# Fitting a minibinder to an ester cyclase

The surface covered by this binder runs across several strands of a Shewanella ester cyclase, taking in the loops at their edge and a neighboring helix. The binder is 63 residues long and meets this surface with two helices and a short N-terminal loop.

Target sequence: MSDKETLSPLQQQYVDIFEEHMAAEFEQKSIHDTMATMDNNPYVINIPTLRGGDNYHDVREFYEKEFIGHFPDDMKIEVISKSFNTDLLVTELVMSLSHDQEIPWLLPNVAPTNKKIAFFTIVIVIVNFKDGKVASERIYWDQASVLAQVGLIDEEKLPVNGQGCVHKLLELVKSRA

Starting binder: MYEDILEDLYEYYAELEEEYLNTDEGDTEKREELAKDLKDTAKNIERVAEMNVLMNEFLAAKQ

Folding the sequences together gives this model.
């Protein structure tokens, strides 16, 4: 029987702040509440698409115009692991969604197809904190995997893996649990 | 975890089947397009069903 892992007060604070931030984005769908969790000089960057903002106003504009309310109704997120450093929380997660609408932050300038295609991707979110606020977010995923799953590139001809990336991750993590 | 996604895909598959059956047999281009969409959707259903099982097992083991 393994010992239960206990978070330090600071680690728990970071988790709480980030969970509040995510709830504002996905549950409340509130630009106001999202920005209330953020530093006065934040940045957000979705690395594969370069969408985001580099100050308070531009981050707010990104959330308003490209992110909050611009994700499929069936979008789900499951956390796989969390890791900490002094002022940093790294969250590893699996995101699932359908490409049945335009998704500007993930697939900019790609029109939805008349085909309902559900897909899955591993996402890494790196959050830095300052004075109890989200100071920055860096978001990573495998864009080649996403493009293969929605049918825009051919995984039989390229060294890419669609859903198999997530399948293998979950299998390996489970095997060491 | 992904049961509602599967339900949506099954509904979409049924819509494609109905359209295929209602498309004139002489419209071979449209019928070929629909047949491909049916095959792709069936493959997606299979893949989402596999992921649903795997994720539910992962979540159960995490407890």
């Amino acid at each position: 029987m393994s010992d239960k892992e206990t978070l330090s007060p600071l680690q728990q604070q970071y988790v709480d702040i980030f969970e509040e931030h995510m709830a504002a984005e996905f549950e409340q769908k509130s630009i106001h509440d999202t920005m209330a969790t953020m530093d006065n000089n934040p940045y957000v960057i979705n690395i594969p698409t370069l969408r985001g903002g580099d100050n308070y106003h531009d981050v707010r504009e990104f959330y308003e115009k490209e992110f909050i309310g611009h994700f499929p109704d069936d979008m789900k997120i499951e956390v796989i692991s969390k890791s900490f450093n002094t002022d940093l929380l790294v969250t590893e997660l699996v995101m699932s969604l359908s490409h049945d609408q335009e998704i500007p932050w993930l697939l900019p300038n790609v029109a939805p197809t008349n085909k309902k295609i559900a897909f899955f991707t591993i996402v890494i979110v790196i959050v830095n904190f300052k004075d109890g606020k989200v100071a920055s977010e860096r978001i990573y995923w495998d864009q080649a995997s996403v493009l293969a799953q929605v049918g825009l590139i051919d995984e039989e001809k390229l060294p890419v893996n669609g859903q198999g990336c997530v399948h293998k991750l979950l299998e390996l993590v489970k095997s060491r649990a | 975890m992904y049961e509602d996604i599967l339900e949506d895909l099954y509904e979409y598959y049924a819509e494609l089947e109905e359209e295929y059956l209602n498309t004139d047999e002489g419209d071979t281009e449209k019928r070929e397009e629909l047949a491909k969409d049916l095959k792709d959707t069936a493959k997606n259903i299979e893949r989402v069903a596999e992921m649903n099982v795997l994720m539910n097992e992962f979540l159960a083991a995490k407890q």

All structures and outcomes here come from computer modelling, and none has been tested in the laboratory. Each step mutates the binder and compares the result with the baseline, the best design up to that point.

## 1. Y12F + F58Y

On the binder's first helix, Y12 lies against target K115 and K116 and hydrogen-bonds to the backbone of N114. On the second, F58 rests on target I80, L170 and V173. What happens when one ring loses a hydroxyl and the other gains one?

Prediction: The pair is expected to help and becomes the baseline. F12 gives up the hydrogen bond but packs against all three loop residues, Y58 keeps the same hydrophobic partners, and binder D40 gains a salt bridge to target K115. Either mutation could be responsible.

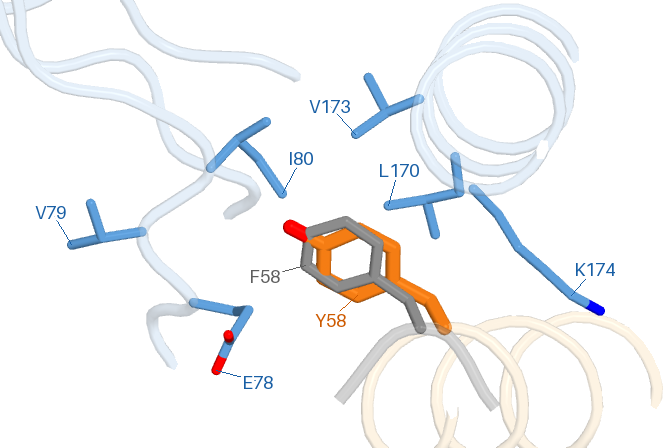
F58Y beside target I80, L170 and V173, with the old side chain in gray, the new one in orange and target residues in blue. Each close-up shows one of several predicted models, with close polar atoms joined by dashes; the discussion ignores those that don't recur across predictions.

## 2. L9E + L59T

Binder L9 only grazes target K115 and K116, while L59, late in the second helix, leans on target E78. How do polar replacements fare?

Prediction: The variant is far inferior by the score, and the model cannot place it reliably. Glutamate might have paired with the lysines, so nearby opposite charge is evidently no guarantee. Lost nonpolar surface, or threonine's poor fit in helices, may be the cost.

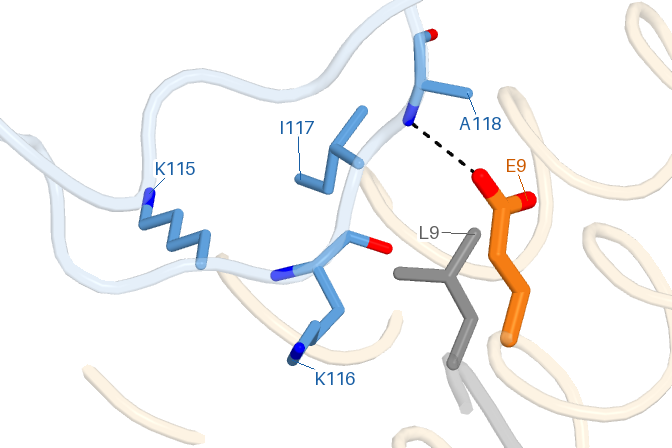
L9E near target K115, K116, I117 and A118.

## 3. Y2I + M51L

Y2, in the binder's opening loop, covers target K76, S96 and F120. Binder M51 reaches target F120, Q163, V166 and H167. What do branched aliphatic side chains do here?

Prediction: They are predicted to destabilize the complex severely, leaving no trustworthy pose. Both original residues touch target F120, and shorter replacements may fail to cover it.

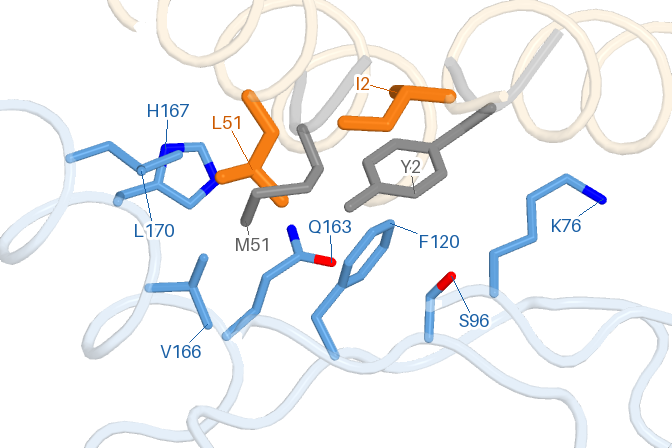
M51L and Y2I with target K76, S96, F120, Q163, V166 and H167.

## 4. I5M + L9Y

In the first helix, binder I5 touches target D74, and L9 still just brushes the two lysines. What comes of longer side chains at both positions?

Prediction: The predicted effect is positive, and both mutations are carried forward. M5 moves onto target L97 and A118. Y9 packs along target K116, I117 and A118, hydrogen-bonding to S98 and the A118 backbone. Binder R47 also gains contact with target Q149, while D4 loses its salt bridge to target K76. Tyrosine's combination of a ring and a polar tip plausibly suits this partly polar site, though M5 may share the credit.

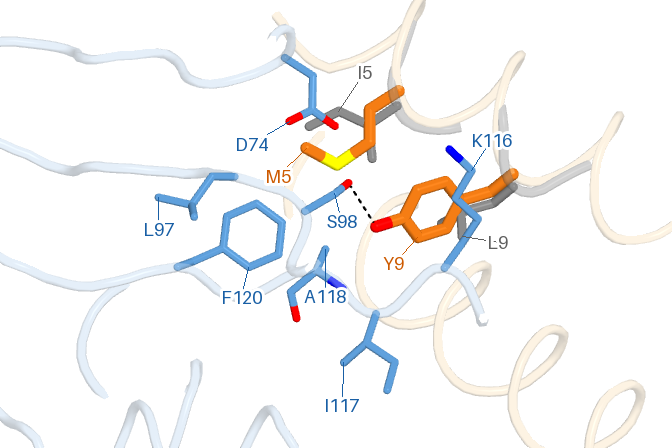
I5M and L9Y among target D74, L97, S98, K116, I117 and A118.

## 5. M1L + Y9W

Binder M1 lies on target K76 and bonds to it through its own backbone. Y9 holds its hydrogen bonds to target S98 and A118. What is the effect of leucine at the terminus and a larger ring at position 9?

Prediction: This is expected to hurt a great deal. W9 keeps the packing and the S98 bond but loses the bond to A118. L1 loses the backbone bond, and binder E50 loses one to target H167. Extra ring area apparently cannot offset these losses.

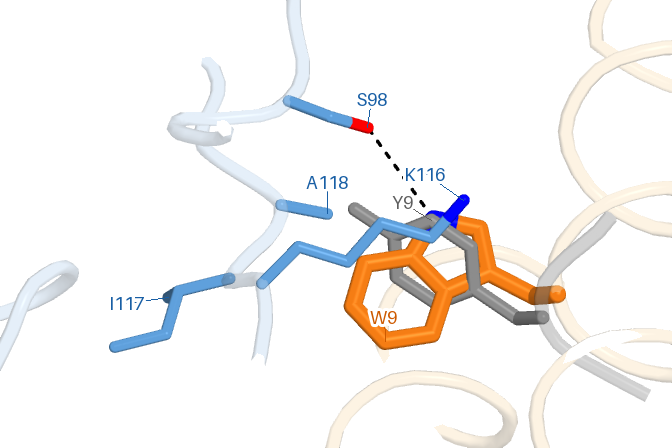
Y9W beside target S98, K116, I117 and A118.

## 6. M51Y + L54N

Binder M51 sits between target F120 and the target helix. One turn along, L54 packs against that helix at H167 and L170. How does this patch respond to tyrosine and asparagine?

Prediction: The result is strongly harmful, with no dependable placement of the binder. A rigid ring may crowd the space that methionine threads through, and asparagine is a poor chemical match for L170.

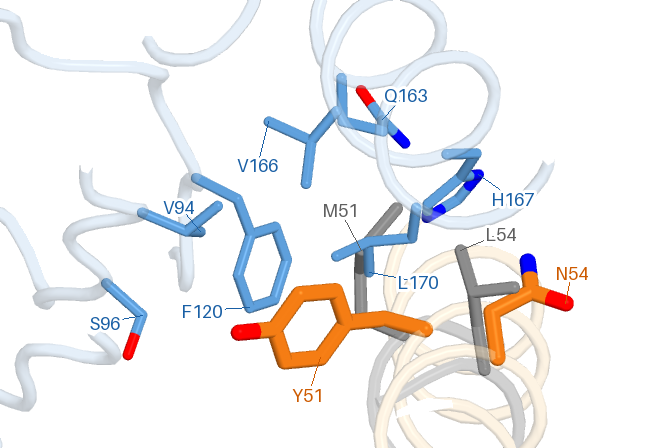
M51Y and L54N with target F120, Q163, V166, H167 and L170.

## 7. Y9D + E50N

Binder Y9 spans target S98 and K116 to A118, and binder E50 hydrogen-bonds to target H167. What do shorter polar residues bring?

Prediction: The variant is inferior by the score. D9 scarcely reaches K116 and N50 scarcely reaches H167, although binder N44 gains a bond to the target's A118 backbone. Losing tyrosine's many contacts is a likely cause.

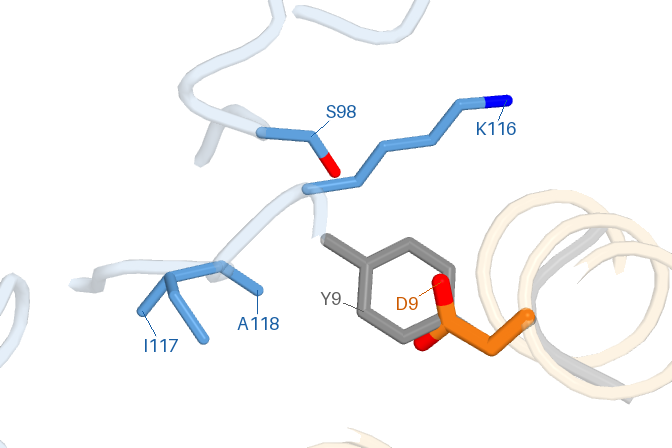
Y9D near target S98, K116, I117 and A118.

## 8. M5K + K62V

Binder M5 rests on target L97 and A118. Near the C-terminus, K62 forms a salt bridge with target E78 and bonds to the V79 backbone. What follows from adding one lysine and removing another?

Prediction: The predicted effect is sharply negative. K5 leaves the nonpolar patch for target D74, and V62 makes no lasting contact. Binder D37 and R47 also lose packing on target K115 and Q149, respectively. The design probably suffers from loosening at both ends.

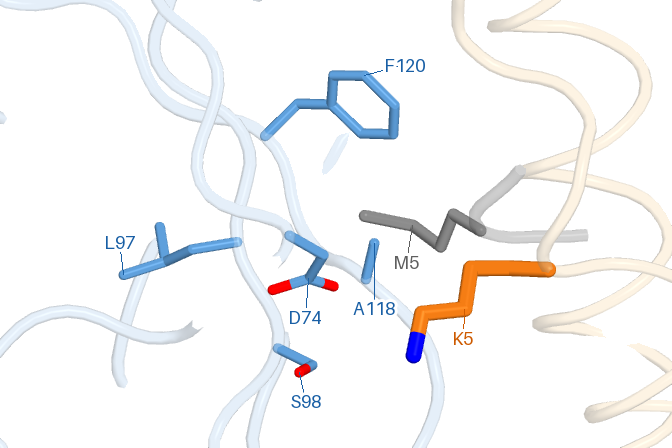
M5K with target D74, L97 and A118.

## 9. F12A + N44F

Binder F12 covers target K115 and K116, while N44 touches target I117 and bonds to the K116 backbone. What if the phenyl ring moves from the first helix to the second?

Prediction: The move is predicted to destabilize the complex greatly, and the pose becomes uncertain. Alanine cannot cover the lysine stems, and phenylalanine's side chain cannot hydrogen-bond to the target backbone. Either loss could matter.

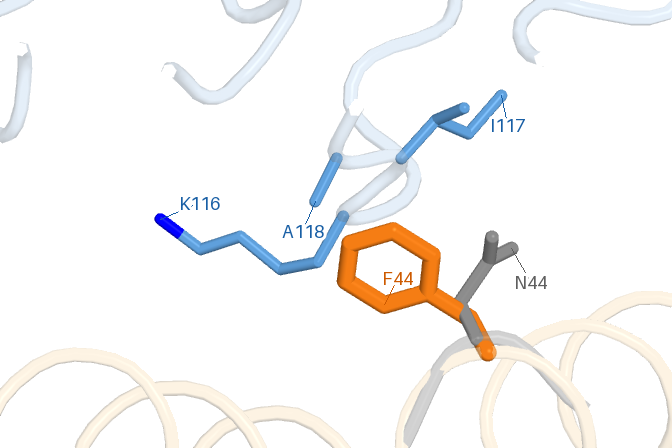
N44F beside target K116, I117 and A118, with the variant overlaid on the baseline's pose.

## 10. Y2A + L54S

Binder Y2 packs against target S96 and F120, and L54 against target H167 and L170. How does the design respond to small residues at both sites?

Prediction: It scores far below the baseline and has no reliable pose. Both mutations remove packing surface, which likely leaves F120 and L170 less well covered.

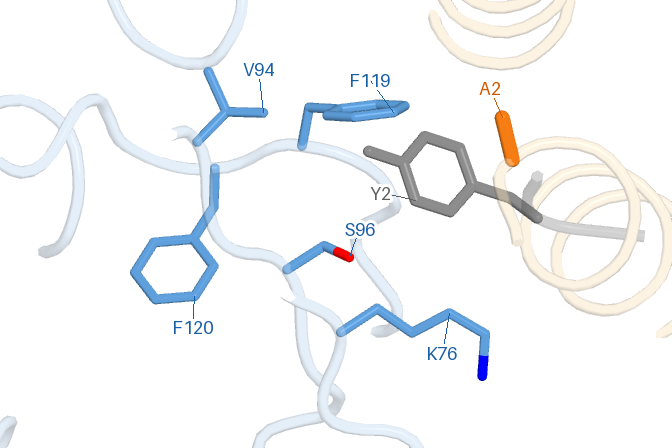
Y2A near target K76, V94, S96 and F120.

## 11. F12Y + R47I

Binder F12 lies on target K115 and K116. R47, midway along the second helix, hydrogen-bonds to target Q149, Q163 and the A118 backbone. How does restoring tyrosine combine with isoleucine at 47?

Prediction: The combination is expected to hurt. Y12 bonds to the backbone of target N114 and K115, but I47 retains only packing on Q163. The loss of arginine's network is a plausible explanation, though the tyrosine may contribute.

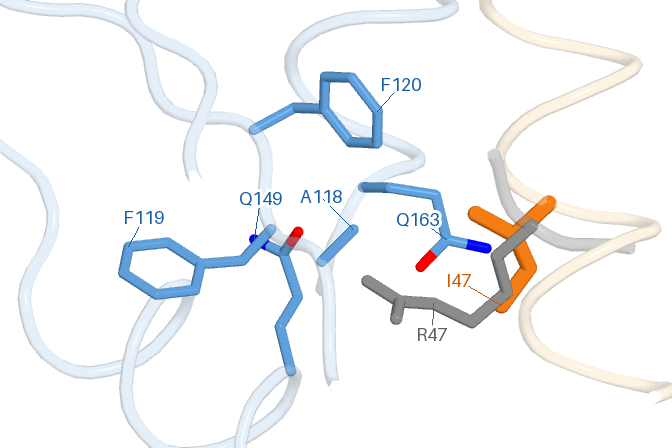
R47I with target A118, Q149 and Q163.

## 12. L54A + E57R

Both binder residues face the target helix, L54 at H167 and L170, and E57 in a salt bridge with K174. What do a smaller side chain and a reversed charge produce?

Prediction: The effect is strongly negative, and the model settles on no convincing arrangement. Alanine probably leaves a gap, while arginine would put positive charge beside K174.

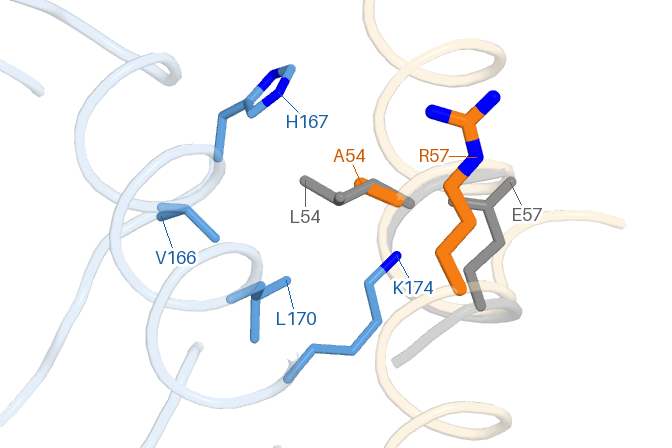
L54A and E57R near target H167, L170 and K174, with the variant overlaid on the baseline's pose.

## 13. V48L + E57S

Binder V48 touches target F120, and E57 pairs with target K174. What difference do leucine and serine make?

Prediction: The pair is predicted to be harmless but no improvement, so the baseline stays. L48 still touches F120, and S57 hydrogen-bonds to K174. Elsewhere, some contacts form and others break, including the bond from binder R47 to target A118. The salt bridge at 57 seems dispensable in this setting.

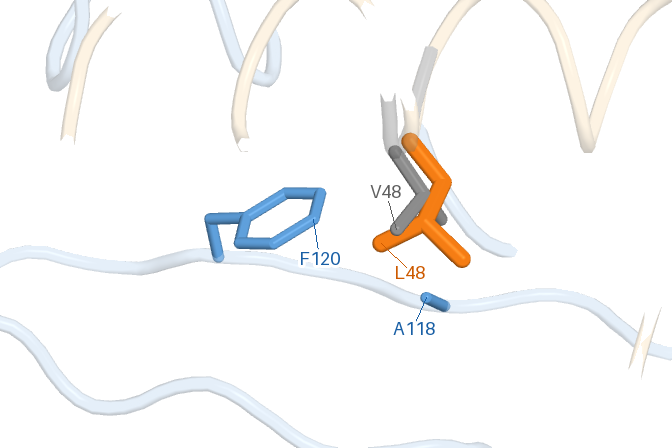
V48L beside target A118 and F120.

## 14. Y9P + L54I

Binder Y9 bonds to target S98 and A118, and L54 sits on target H167 and L170. How do proline and an isomer of leucine perform?

Prediction: They are expected to do major harm, and no credible pose emerges. Proline removes tyrosine's side-chain contacts and tends to disrupt helices. That alone could explain the result, so it says little about isoleucine.

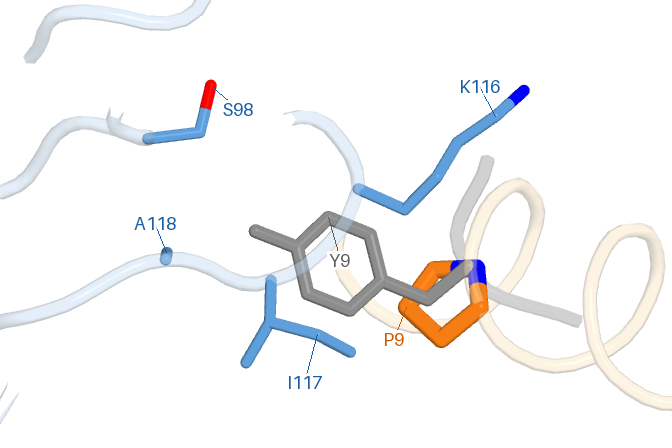
Y9P near target S98, K116, I117 and A118.

## 15. N44Q + E50D

Binder N44 touches target I117 and bonds to the K116 backbone, while E50 bonds to target H167. What happens when one grows by a methylene group and the other shrinks by one?

Prediction: The variant is superior by the score and becomes the baseline. Q44 keeps I117 and now bonds to the target's A118 backbone. D50 only skims target Q163 and H167, and binder M5 and D37 lose packing on target A118 and K115, respectively. Glutamine's reach may help, but the contacts do not clearly account for the gain.

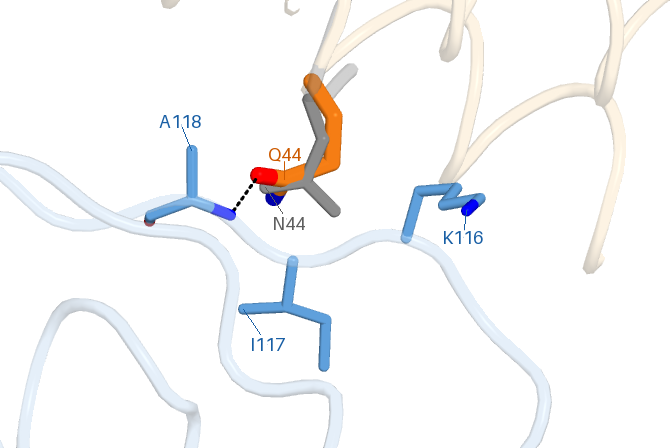
N44Q beside target K116, I117 and A118.

## 16. R47L + A61L

Binder R47 links target A118, Q149 and Q163, and A61 touches target K174. What does leucine do at each?

Prediction: The pair is predicted to destabilize the complex badly, and the binder shifts position. L47 packs on target Q163 and H167 without hydrogen bonds, and L61 meets target A177. Binder M1, Y2 and M5 lose contacts with target K76, S96 and L97, respectively, though some new packing forms. Arginine may help hold the binder in register, or the bulk at 61 may displace it.

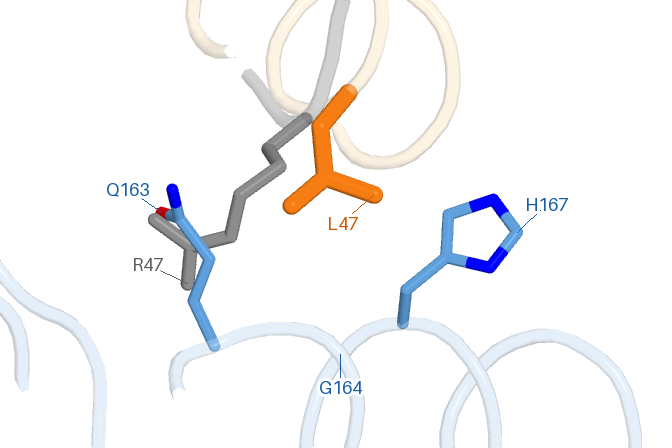
R47L near target Q163, G164 and H167, with the baseline binder overlaid on the variant's pose.

## 17. Y9K + D40W

Binder Y9 packs on target S98, K116 and A118 and bonds to S98 and the backbone of I117 and A118. Binder D40 forms a salt bridge with target K115. How do lysine and tryptophan compare?

Prediction: They are far inferior by the score. K9 bonds to S98 and the K116 backbone but lacks the ring's packing, and W40 trades the salt bridge for packing on K115 and I117. Binder D8 also loses its salt bridge to target K116. Adding positive charge and removing negative charge probably suits this lysine-rich loop poorly.

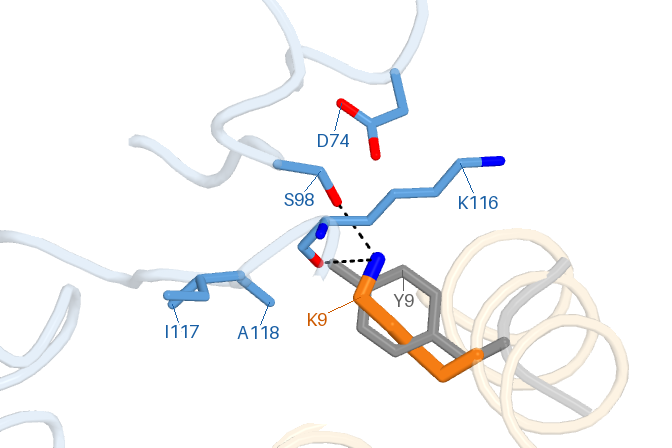
Y9K with target S98, K116, I117 and A118.

## What this target wants from a binder

The best design comes from step 15 and carries I5M + L9Y + Y12F + N44Q + E50D + F58Y. It is predicted to be far superior to the start, with a confidently modelled interface.

Final binder: MYEDMLEDYYEFYAELEEEYLNTDEGDTEKREELAKDLKDTAKQIERVADMNVLMNEYLAAKQ

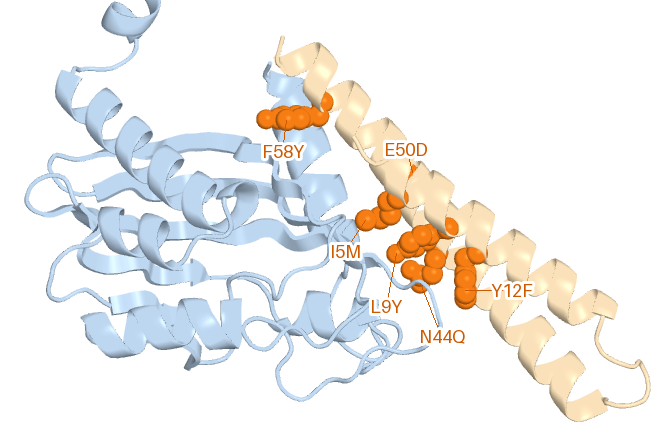
The final complex, with the target in pale blue, the binder in pale orange and side chains that differ from the start as orange spheres.

Because every step changes two residues, preferences at single positions remain inferences. The predictions favor a nonpolar core, with binder Y2 and M51 on target F120, M5 on L97, and L54, M55 and Y58 around L170. Every variant that replaces Y2, M51 or L54 does far worse.

Along target K115 to A118, they favor rings and long hydrogen-bonding side chains: tyrosine at binder position 9, phenylalanine at 12, glutamine at 44 and arginine at 47. At the rim, the favored design pairs opposite charges, with binder D8, D37 and D40 at the target's loop lysines and binder K62 at target E78. Positions 48 and 57 show some latitude, accepting leucine and serine together.

The predictions argue against shrinking the core residues or making them polar, putting proline in the first helix, and replacing the hydrogen-bonding residues at 44 and 47 with hydrophobic ones. They also discourage new positive charges beside the target's lysines.